A minibinder for fructose-1-phosphate/6-phosphogluconate phosphatase

The surface that the binder covered on fructose-1-phosphate/6-phosphogluconate phosphatase was largely helical, with aromatic and aliphatic side chains set among glutamines and charged groups, many of them acidic. The 67-residue binder lay across it as two helices and a C-terminal loop. All structures and outcomes here were computed, and none was tested by experiment.

Target sequence: MYDQYDALIFDMDGTILDTEPTHRKAWQQVLGRYGFIMDEEKMVGFNGAPTWQLAQFILEQNNATHDPHLLAAEKTAALKAMLLDDVRPLPLMDVVKAYHGRRPMAVGTGSEHSLAKALLEELGVYHLFDAVVGADDVQRHKPQPDTFLRCAELMGIAPERCVVFEDADFGVQAAKAAGMDVVDVRLL

Starting binder: SLSERERIRRRAELTARLAALFEELHAVQNGEDDGLSPEERARRIAELWRQIFQVADELAAVGGVWR

The predicted pose of the binder on its target:
Amino acid sequence: MYDQYDALIFDMDGTILDTEPTHRKAWQQVLGRYGFIMDEEKMVGFNGAPTWQLAQFILEQNNATHDPHLLAAEKTAALKAMLLDDVRPLPLMDVVKAYHGRRPMAVGTGSEHSLAKALLEELGVYHLFDAVVGADDVQRHKPQPDTFLRCAELMGIAPERCVVFEDADFGVQAAKAAGMDVVDVRLL
Amino acid sequence: SLSERERIRRRAELTARLAALFEELHAVQNGEDDGLSPEERARRIAELWRQIFQVADELAAVGGVWR
């Protein structure tokens, strides 16, 4: 139980929503348009990183001069076209439901705010959260603490009273940098 | 091979280094009053990419799943 905390903060992708298969499909589709190679073994270090940073890495692997932000936007558009039909909750959503009305809760995600909102609305769970912070809501992204600090600010709760649920190395580092406890859901 | 605790620590170290390399790369690419000639900038960028790929290879060797 997490009753010792004043607020709970959840990462979205891979933590409360099962979106990984659809992210993979979206990358495959977009990179296929350009014939770019997707070497998954070398991409392990980018779990939880901003989409454009992974795009930049892929472009460099392929000796391509495409704008990494435009490539990331193409991937995000492909993802949106797929994900509203595909998205499913993960078991950790039961913790969100159990704490609704008992603790303020937020989503802090590397995805865009509008996408996060749309997915949570599609699953009928948006109303469970007091704040949603996407990548476009902050200047610095995971592993920087900004996303989680903004969640705490919007909820009015001191960072040291928050717990973050995360599934990726960059996100775990972001939570620690924010001065928050972190539950690595890969270890549950 | 490494224990699970050692793998977690090693991944965290390598991930932090990767993030720092990208920060430096973006600072050099933006070219803000750093005193580099175009040739010096190109060499620095190439070296940063060499280091980024080396860290990515080390991360792959530690193991883990791209999600």
């Amino acid at each position: 139980m997490y009753d010792q905390y004043d607020a709970l903060i959840f990462d979205m992708d891979g933590t409360i929503l099962d979106t990984e298969p659809t992210h993979r499909k979206a990358w495959q589709q977009v990179l296929g348009r350009y014939g770019f190679i997707m070497d998954e073994e070398k991409m392990v270090g980018f779990n939880g990183a901003p989409t454009w940073q992974l795009a930049q890495f892929i472009l460099e692997q392929n000796n391509a001069t495409h704008d990494p932000h435009l490539l990331a936007a193409e991937k995000t558009a492909a993802l949106k076209a797929m994900l509203l039909d595909d998205v499913r909750p993960l078991p950790l959503m039961d913790v969100v439901k159990a704490y609704h009305g008992r603790r303020p809760m937020a989503v802090g995600t590397g995805s865009e705010h509008s996408l996060a909102k749309a997915l949570l609305e599609e699953l009928g769970v948006y109303h469970l959260f007091d704040a949603v912070v996407g990548a476009d809501d902050v200047q610095r992204h995971k592993p920087q603490p900004d996303t989680f600090l903004r969640c705490a600010e919007l909820m009015g709760i001191a960072p040291e009273r928050c717990v973050v649920f995360e599934d990726a190395d960059f996100g775990v580092q972001a939570a620690k940098a924010a001065g928050m406890d972190v539950v690595d859901v890969r270890l549950l | 091979s490494l224990s699970e605790r050692e793998r977690i620590r090693r991944r965290a170290e390598l991930t932090a280094r990767l993030a720092a390399l990208f920060e430096e790369l973006h600072a050099v690419q933006n070219g803000e009053d750093d005193g580099l000639s175009p040739e010096e900038r190109a060499r620095r960028i190439a070296e940063l990419w060499r280091q980024i790929f080396q860290v990515a290879d080390e991360l792959a060797a530690v193991g883990g799943v791209w999600r």

The binder's first helix ran from target Asp169 and Phe170 past Phe46 to Gln56, its second helix covered target Phe57, and its tail reached target Trp27 and Glu20. Each mutant was made from, and compared with, the best design so far, called the incumbent.

1. T15D+W49E scored far below the starting design. Binder Thr15 had rested against target Asp169, Phe170 and Gln173, and binder Trp49 against target Gln56, Phe57 and Glu60. The mutant could not be placed reliably. Each mutation would put a carboxylate beside an acidic target residue, so repulsion and the loss of the indole were both plausible causes.

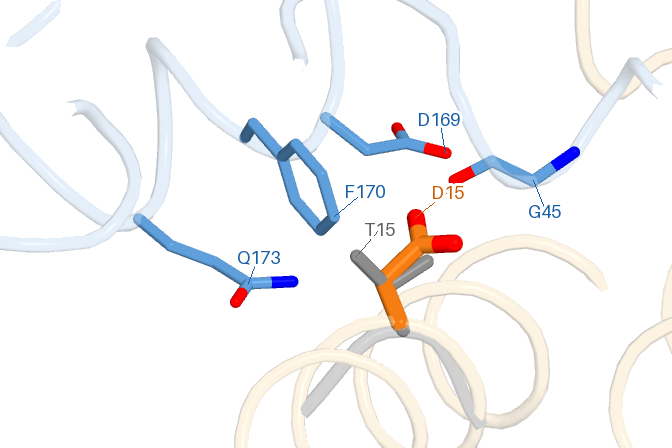
T15D, with the mutant laid onto the earlier pose, showing the old side chain in gray, the new in orange, and target Gly45, Asp169, Phe170 and Gln173 in blue. These views use one predicted model apiece and draw its polar contacts as dashes; the text counts only contacts that most of the models share.

2. F53N+R67S was predicted to destabilize the complex severely. Binder Phe53 had touched target Phe57, Glu60 and Gln61, whereas asparagine offered only a hydrogen bond to Gln61. Binder Ser67 kept the backbone hydrogen bond to target Asn47 but lacked arginine's salt bridge to Asp167. The two costs could not be separated.

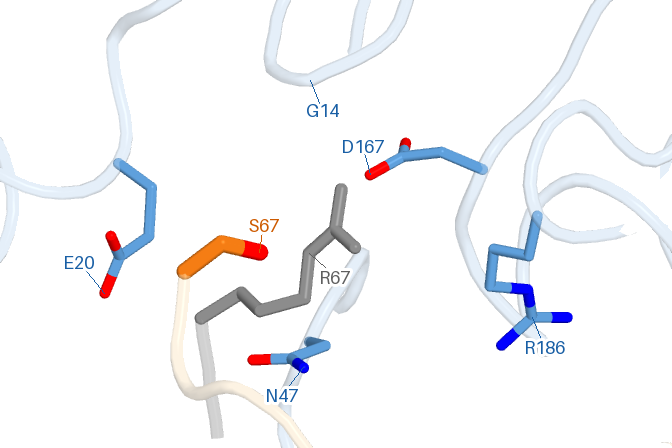
R67S beside target Glu20, Asn47 and Asp167.

3. E4K+V65K+W66F+R67H was superior by the score and became the incumbent. Binder Lys4 gained a hydrogen bond to the backbone of target Arg186, while Lys65 preserved a backbone bond to target Asn47. Binder Phe66 lost tryptophan's backbone bond to target Arg24 but stayed among the hydrophobic Trp27, Met38, Met43, Val44 and Leu54. Binder His67 traded the salt bridge with target Asp167 for a hydrogen bond to Glu20. Elsewhere, binder Ile8 met target Arg186, and Thr15 hydrogen-bonded to target Gln173. No single mutation could be credited.

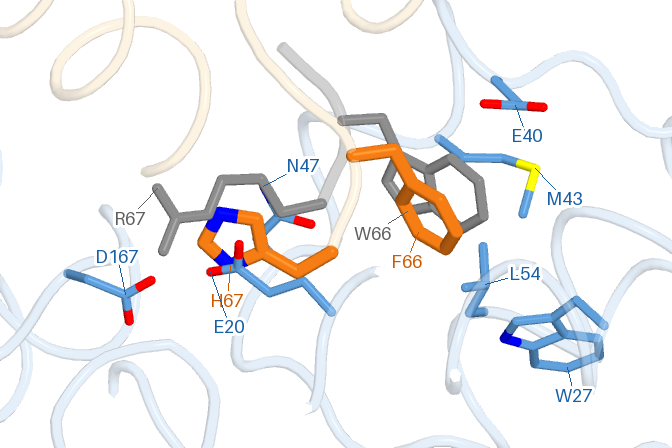
W66F and R67H among target Glu20, Trp27, Met43, Asn47, Leu54 and Asp167.

4. L2M+A12G scored above the incumbent and replaced it. Binder position 2 made no lasting contact before or after, and Gly12 kept alanine's backbone hydrogen bond to target Gln173. Binder Ala56 newly touched target Lys42, but the contacts did not clearly explain the gain.

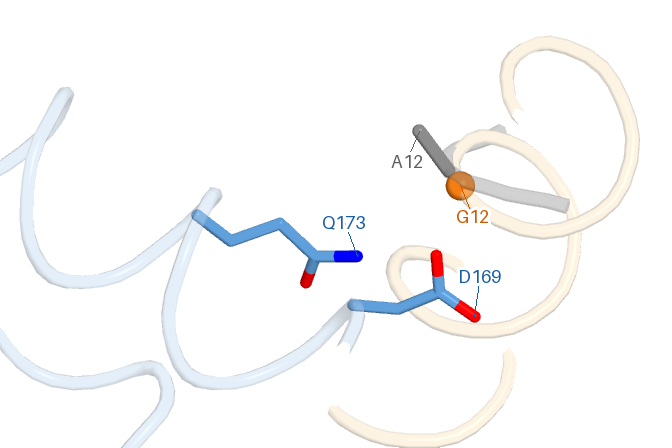
A12G near target Asp169 and Gln173.

5. I52V+F53H+A56Q+K65F was a far poorer predicted binder. Binder Ile52, Phe53 and Ala56 had clustered around target Phe57, while Lys65 only grazed target Val44 and Asn47. No dependable binding arrangement emerged. A smaller or more polar cover for the target's aromatic ring was a likely cause, although the tail mutation may have contributed.

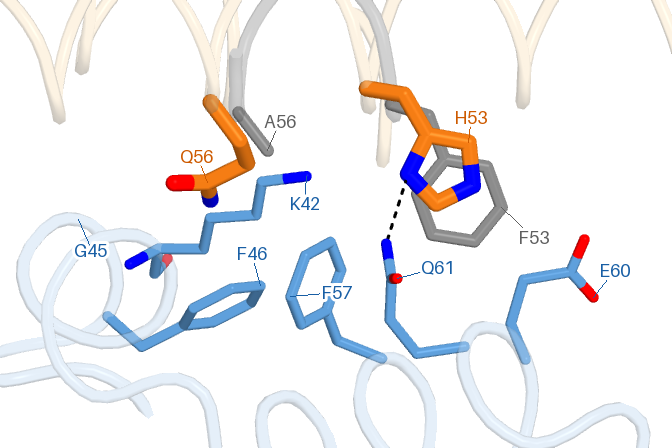
F53H and A56Q with target Lys42, Phe46, Phe57, Glu60 and Gln61.

6. H26N+W49K was predicted to diminish binding greatly. Binder His26 had lain against target Trp52 and hydrogen-bonded to Gln56, and binder Trp49 had covered target Phe57. The mutant's position on the target was uncertain. Both charges had now fared badly at position 49, suggesting that the broad ring mattered, though neither replacement was tested alone.

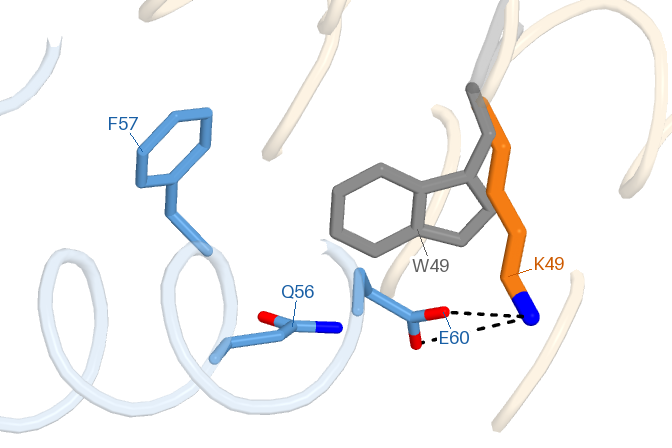
W49K beside target Gln56, Phe57 and Glu60.

7. I8W+G12N+E23Q+H67E proved far inferior by the score. Binder Glu67 brought negative charge close to target Glu20 and Asp167, a probable source of repulsion. Binder Gln23 lost the hydrogen bond to target Gln144, and Trp8 exchanged contact with target Arg186 for Asp184. Binder Asn12 retained its backbone bond, but Lys4 and Thr15 lost their hydrogen bonds, so the damage may have been distributed.

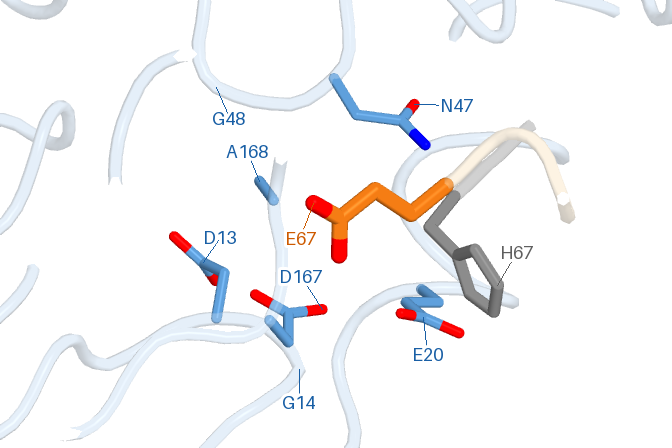
H67E among target Asp13, Glu20, Asn47 and Asp167.

8. K4V+R5H scored about level with the incumbent and was not retained. Binder Val4 gave up the hydrogen bond to the backbone of target Arg186, while His5 leaned on target Leu187 as arginine had. This end of the helix appeared tolerant of change.

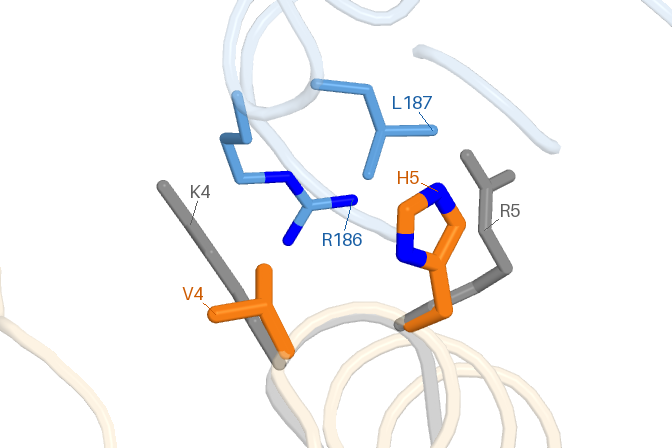
K4V and R5H near target Arg186 and Leu187.

9. L25Q+F66L was predicted to destabilize the complex. Binder position 25 merely brushed target Gln56 in either form. Binder Phe66 had nestled among target Trp27, Met43, Val44 and Leu54, but leucine found no persistent contact. Hydrophobicity alone seemed insufficient to hold the tail in that patch.

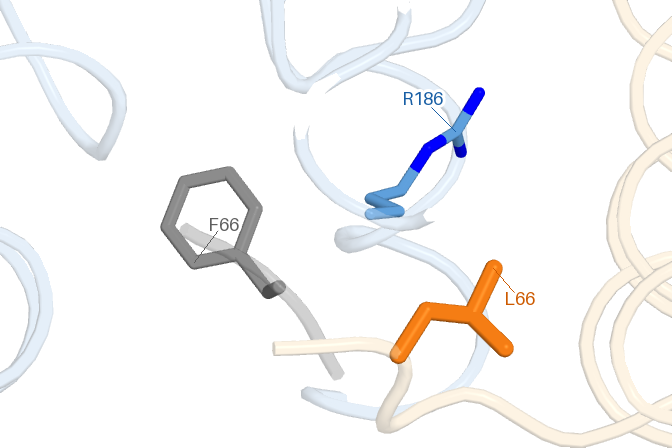
F66L, with the old binder laid onto the new pose and target Arg186 drawn.

10. L59T+F66V scored below the incumbent. Binder Thr59, like leucine, scarcely reached target Glu41 and Gly45. Binder Val66 touched target Glu40 and Val44 but missed Trp27, Met43 and Leu54, again suggesting that the patch needed an aromatic ring's reach. Binder Thr15 also lost its contact with target Gly45 and its hydrogen bond to Gln173.

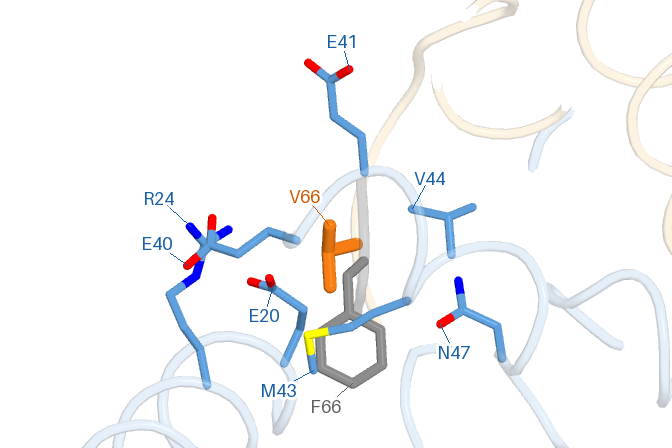
F66V with target Arg24, Glu40, Met43 and Val44.

11. H26Q+H67R left predicted binding essentially unchanged, and the incumbent stayed. Binder Arg67 recovered the salt bridge to target Asp167, while Gln26 lost the hydrogen bond to target Gln56 and most of the contact with Trp52. A gain may have offset a loss, or neither may have mattered much.

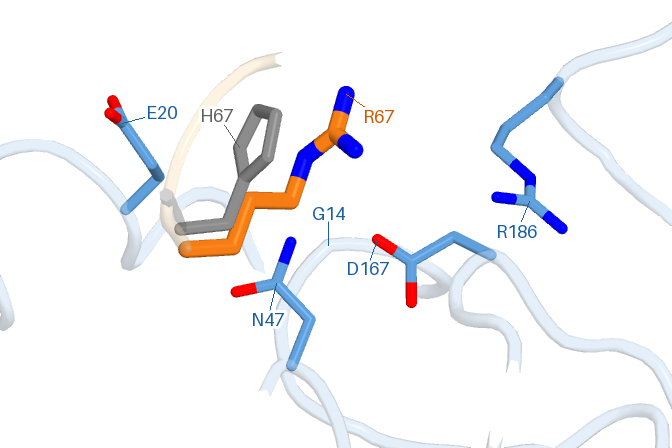
H67R beside target Glu20, Asn47 and Asp167.

12. F22M+L59I was predicted to boost binding and became the incumbent. Binder Met22 preserved phenylalanine's contacts with target Phe46 and Gln53. Binder Ile59 settled against target Val44 and Gly45, where leucine had made only glancing contact with the surface. A β-branched side chain may have fitted better over the glycine, or flexible methionine may have eased the fit. The gain came although binder His26 lost its hydrogen bond to target Gln56 and Ala56 left target Lys42.

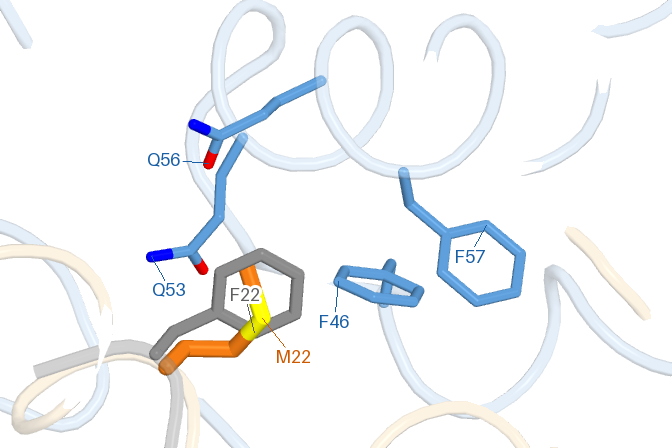
F22M among target Phe46, Gln53, Gln56 and Phe57.

13. A19L+L25V+D57L+H67R made a poorer predicted binder. Binder Leu57 still touched target Lys42 but could not form aspartate's salt bridge, and Leu19 kept target Phe170 while losing Pro143. Binder Val25 remained peripheral, and Thr15 lost its hydrogen bond to target Gln173. The salt bridge from binder Arg67 to target Asp167 evidently did not compensate.

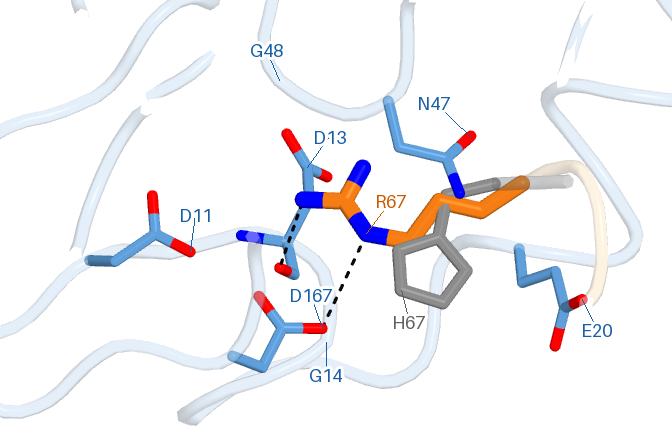
H67R with target Asp11, Asp13, Glu20, Asn47 and Asp167.

14. L25F+Q29I was inferior by the score. Binder Phe25 made fuller contact with target Gln56, but Ile29 could not replace glutamine's hydrogen bond to that residue. The target amide may have been better served by a polar partner. A distant salt bridge, which binder Lys65 made with target Glu20 in the incumbent, also disappeared.

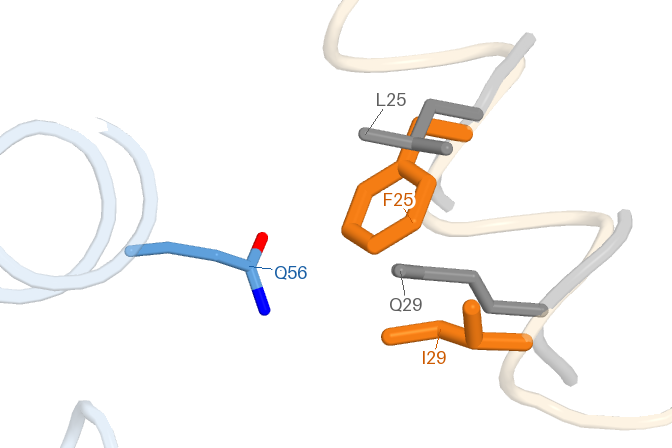
L25F and Q29I beside target Gln56.

15. A16T+A60F was predicted to diminish binding. Binder Thr16 added a hydrogen bond to target Gln173, and Phe60 touched target Glu41 just as alanine had. Meanwhile, binder Thr15 left target Gly45, and Lys65 lost its salt bridge to target Glu20. The added bulk may have shifted the binder, since the local contacts did not explain the decline.

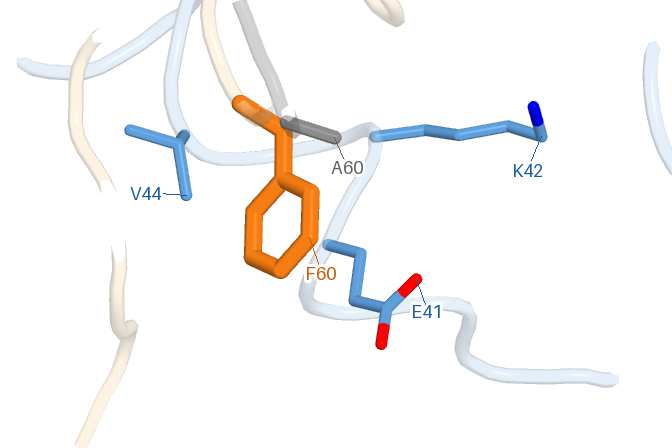
A60F near target Glu41, Lys42 and Val44.

16. L18S+I59Y scored far below the incumbent. Binder Leu18 had covered target Gly45 and Phe46, whereas serine made no sustained contact. Binder Tyr59 kept target Val44 and Gly45 and added a hydrogen bond to Asp169, yet binder Thr15 and Ala19 lost contacts nearby. Removing nonpolar surface while inserting a large ring probably disrupted this part of the interface.

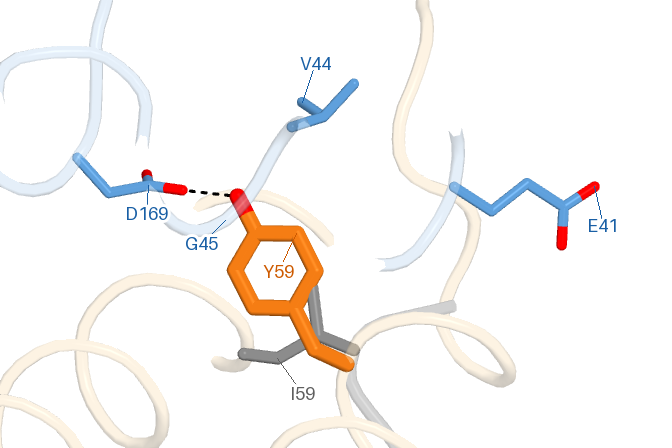
I59Y among target Glu41, Val44, Gly45 and Asp169.

The best design was mutant 12, which carried L2M+E4K+A12G+F22M+L59I+V65K+W66F+R67H. It scored far above the starting binder, and its interface was modelled with confidence.

Final binder: SMSKRERIRRRGELTARLAALMEELHAVQNGEDDGLSPEERARRIAELWRQIFQVADEIAAVGGKFH

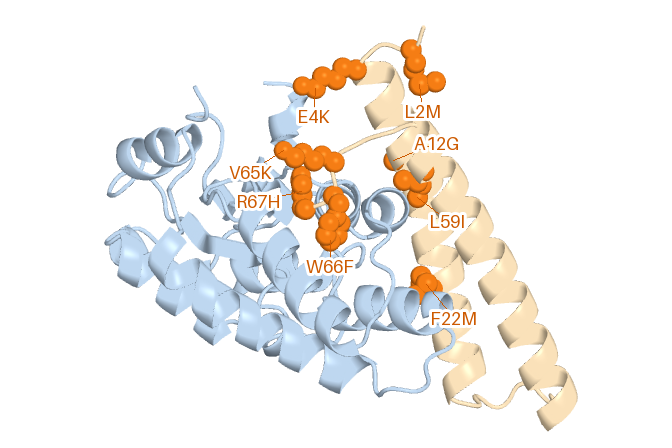
The final complex, with the target in pale blue, the binder in pale orange and the side chains that differ from the start as orange spheres.

The predictions favored a binder that covered three hydrophobic areas of this target. Around target Phe57, they favored aromatic binder residues at 49 and 53, supported by Ile52 and a small Ala56. Over target Val44, Gly45 and Phe46, they favored the nonpolar binder residues Leu18, Met22 and Ile59. The patch formed by target Trp27, Met43 and Leu54 was best served by an aromatic ring at binder position 66.

Polar partners bordered these areas. Binder Arg11 paired with target Asp169, Asp57 with target Lys42, and Lys65 with target Glu20, while binder Thr15 and Gln29 hydrogen-bonded to target Gln173 and Gln56. Histidine or arginine at binder position 67 suited the acidic neighborhood of target Glu20 and Asp167.

Because mutations always came in groups, these preferences remained inferences. On that evidence, the predictions favored avoiding carboxylates at binder positions 15, 49 and 67, polar replacements at 18, 49 and 53, aliphatic residues at 66, and nonpolar substitutes for Gln29 and Asp57.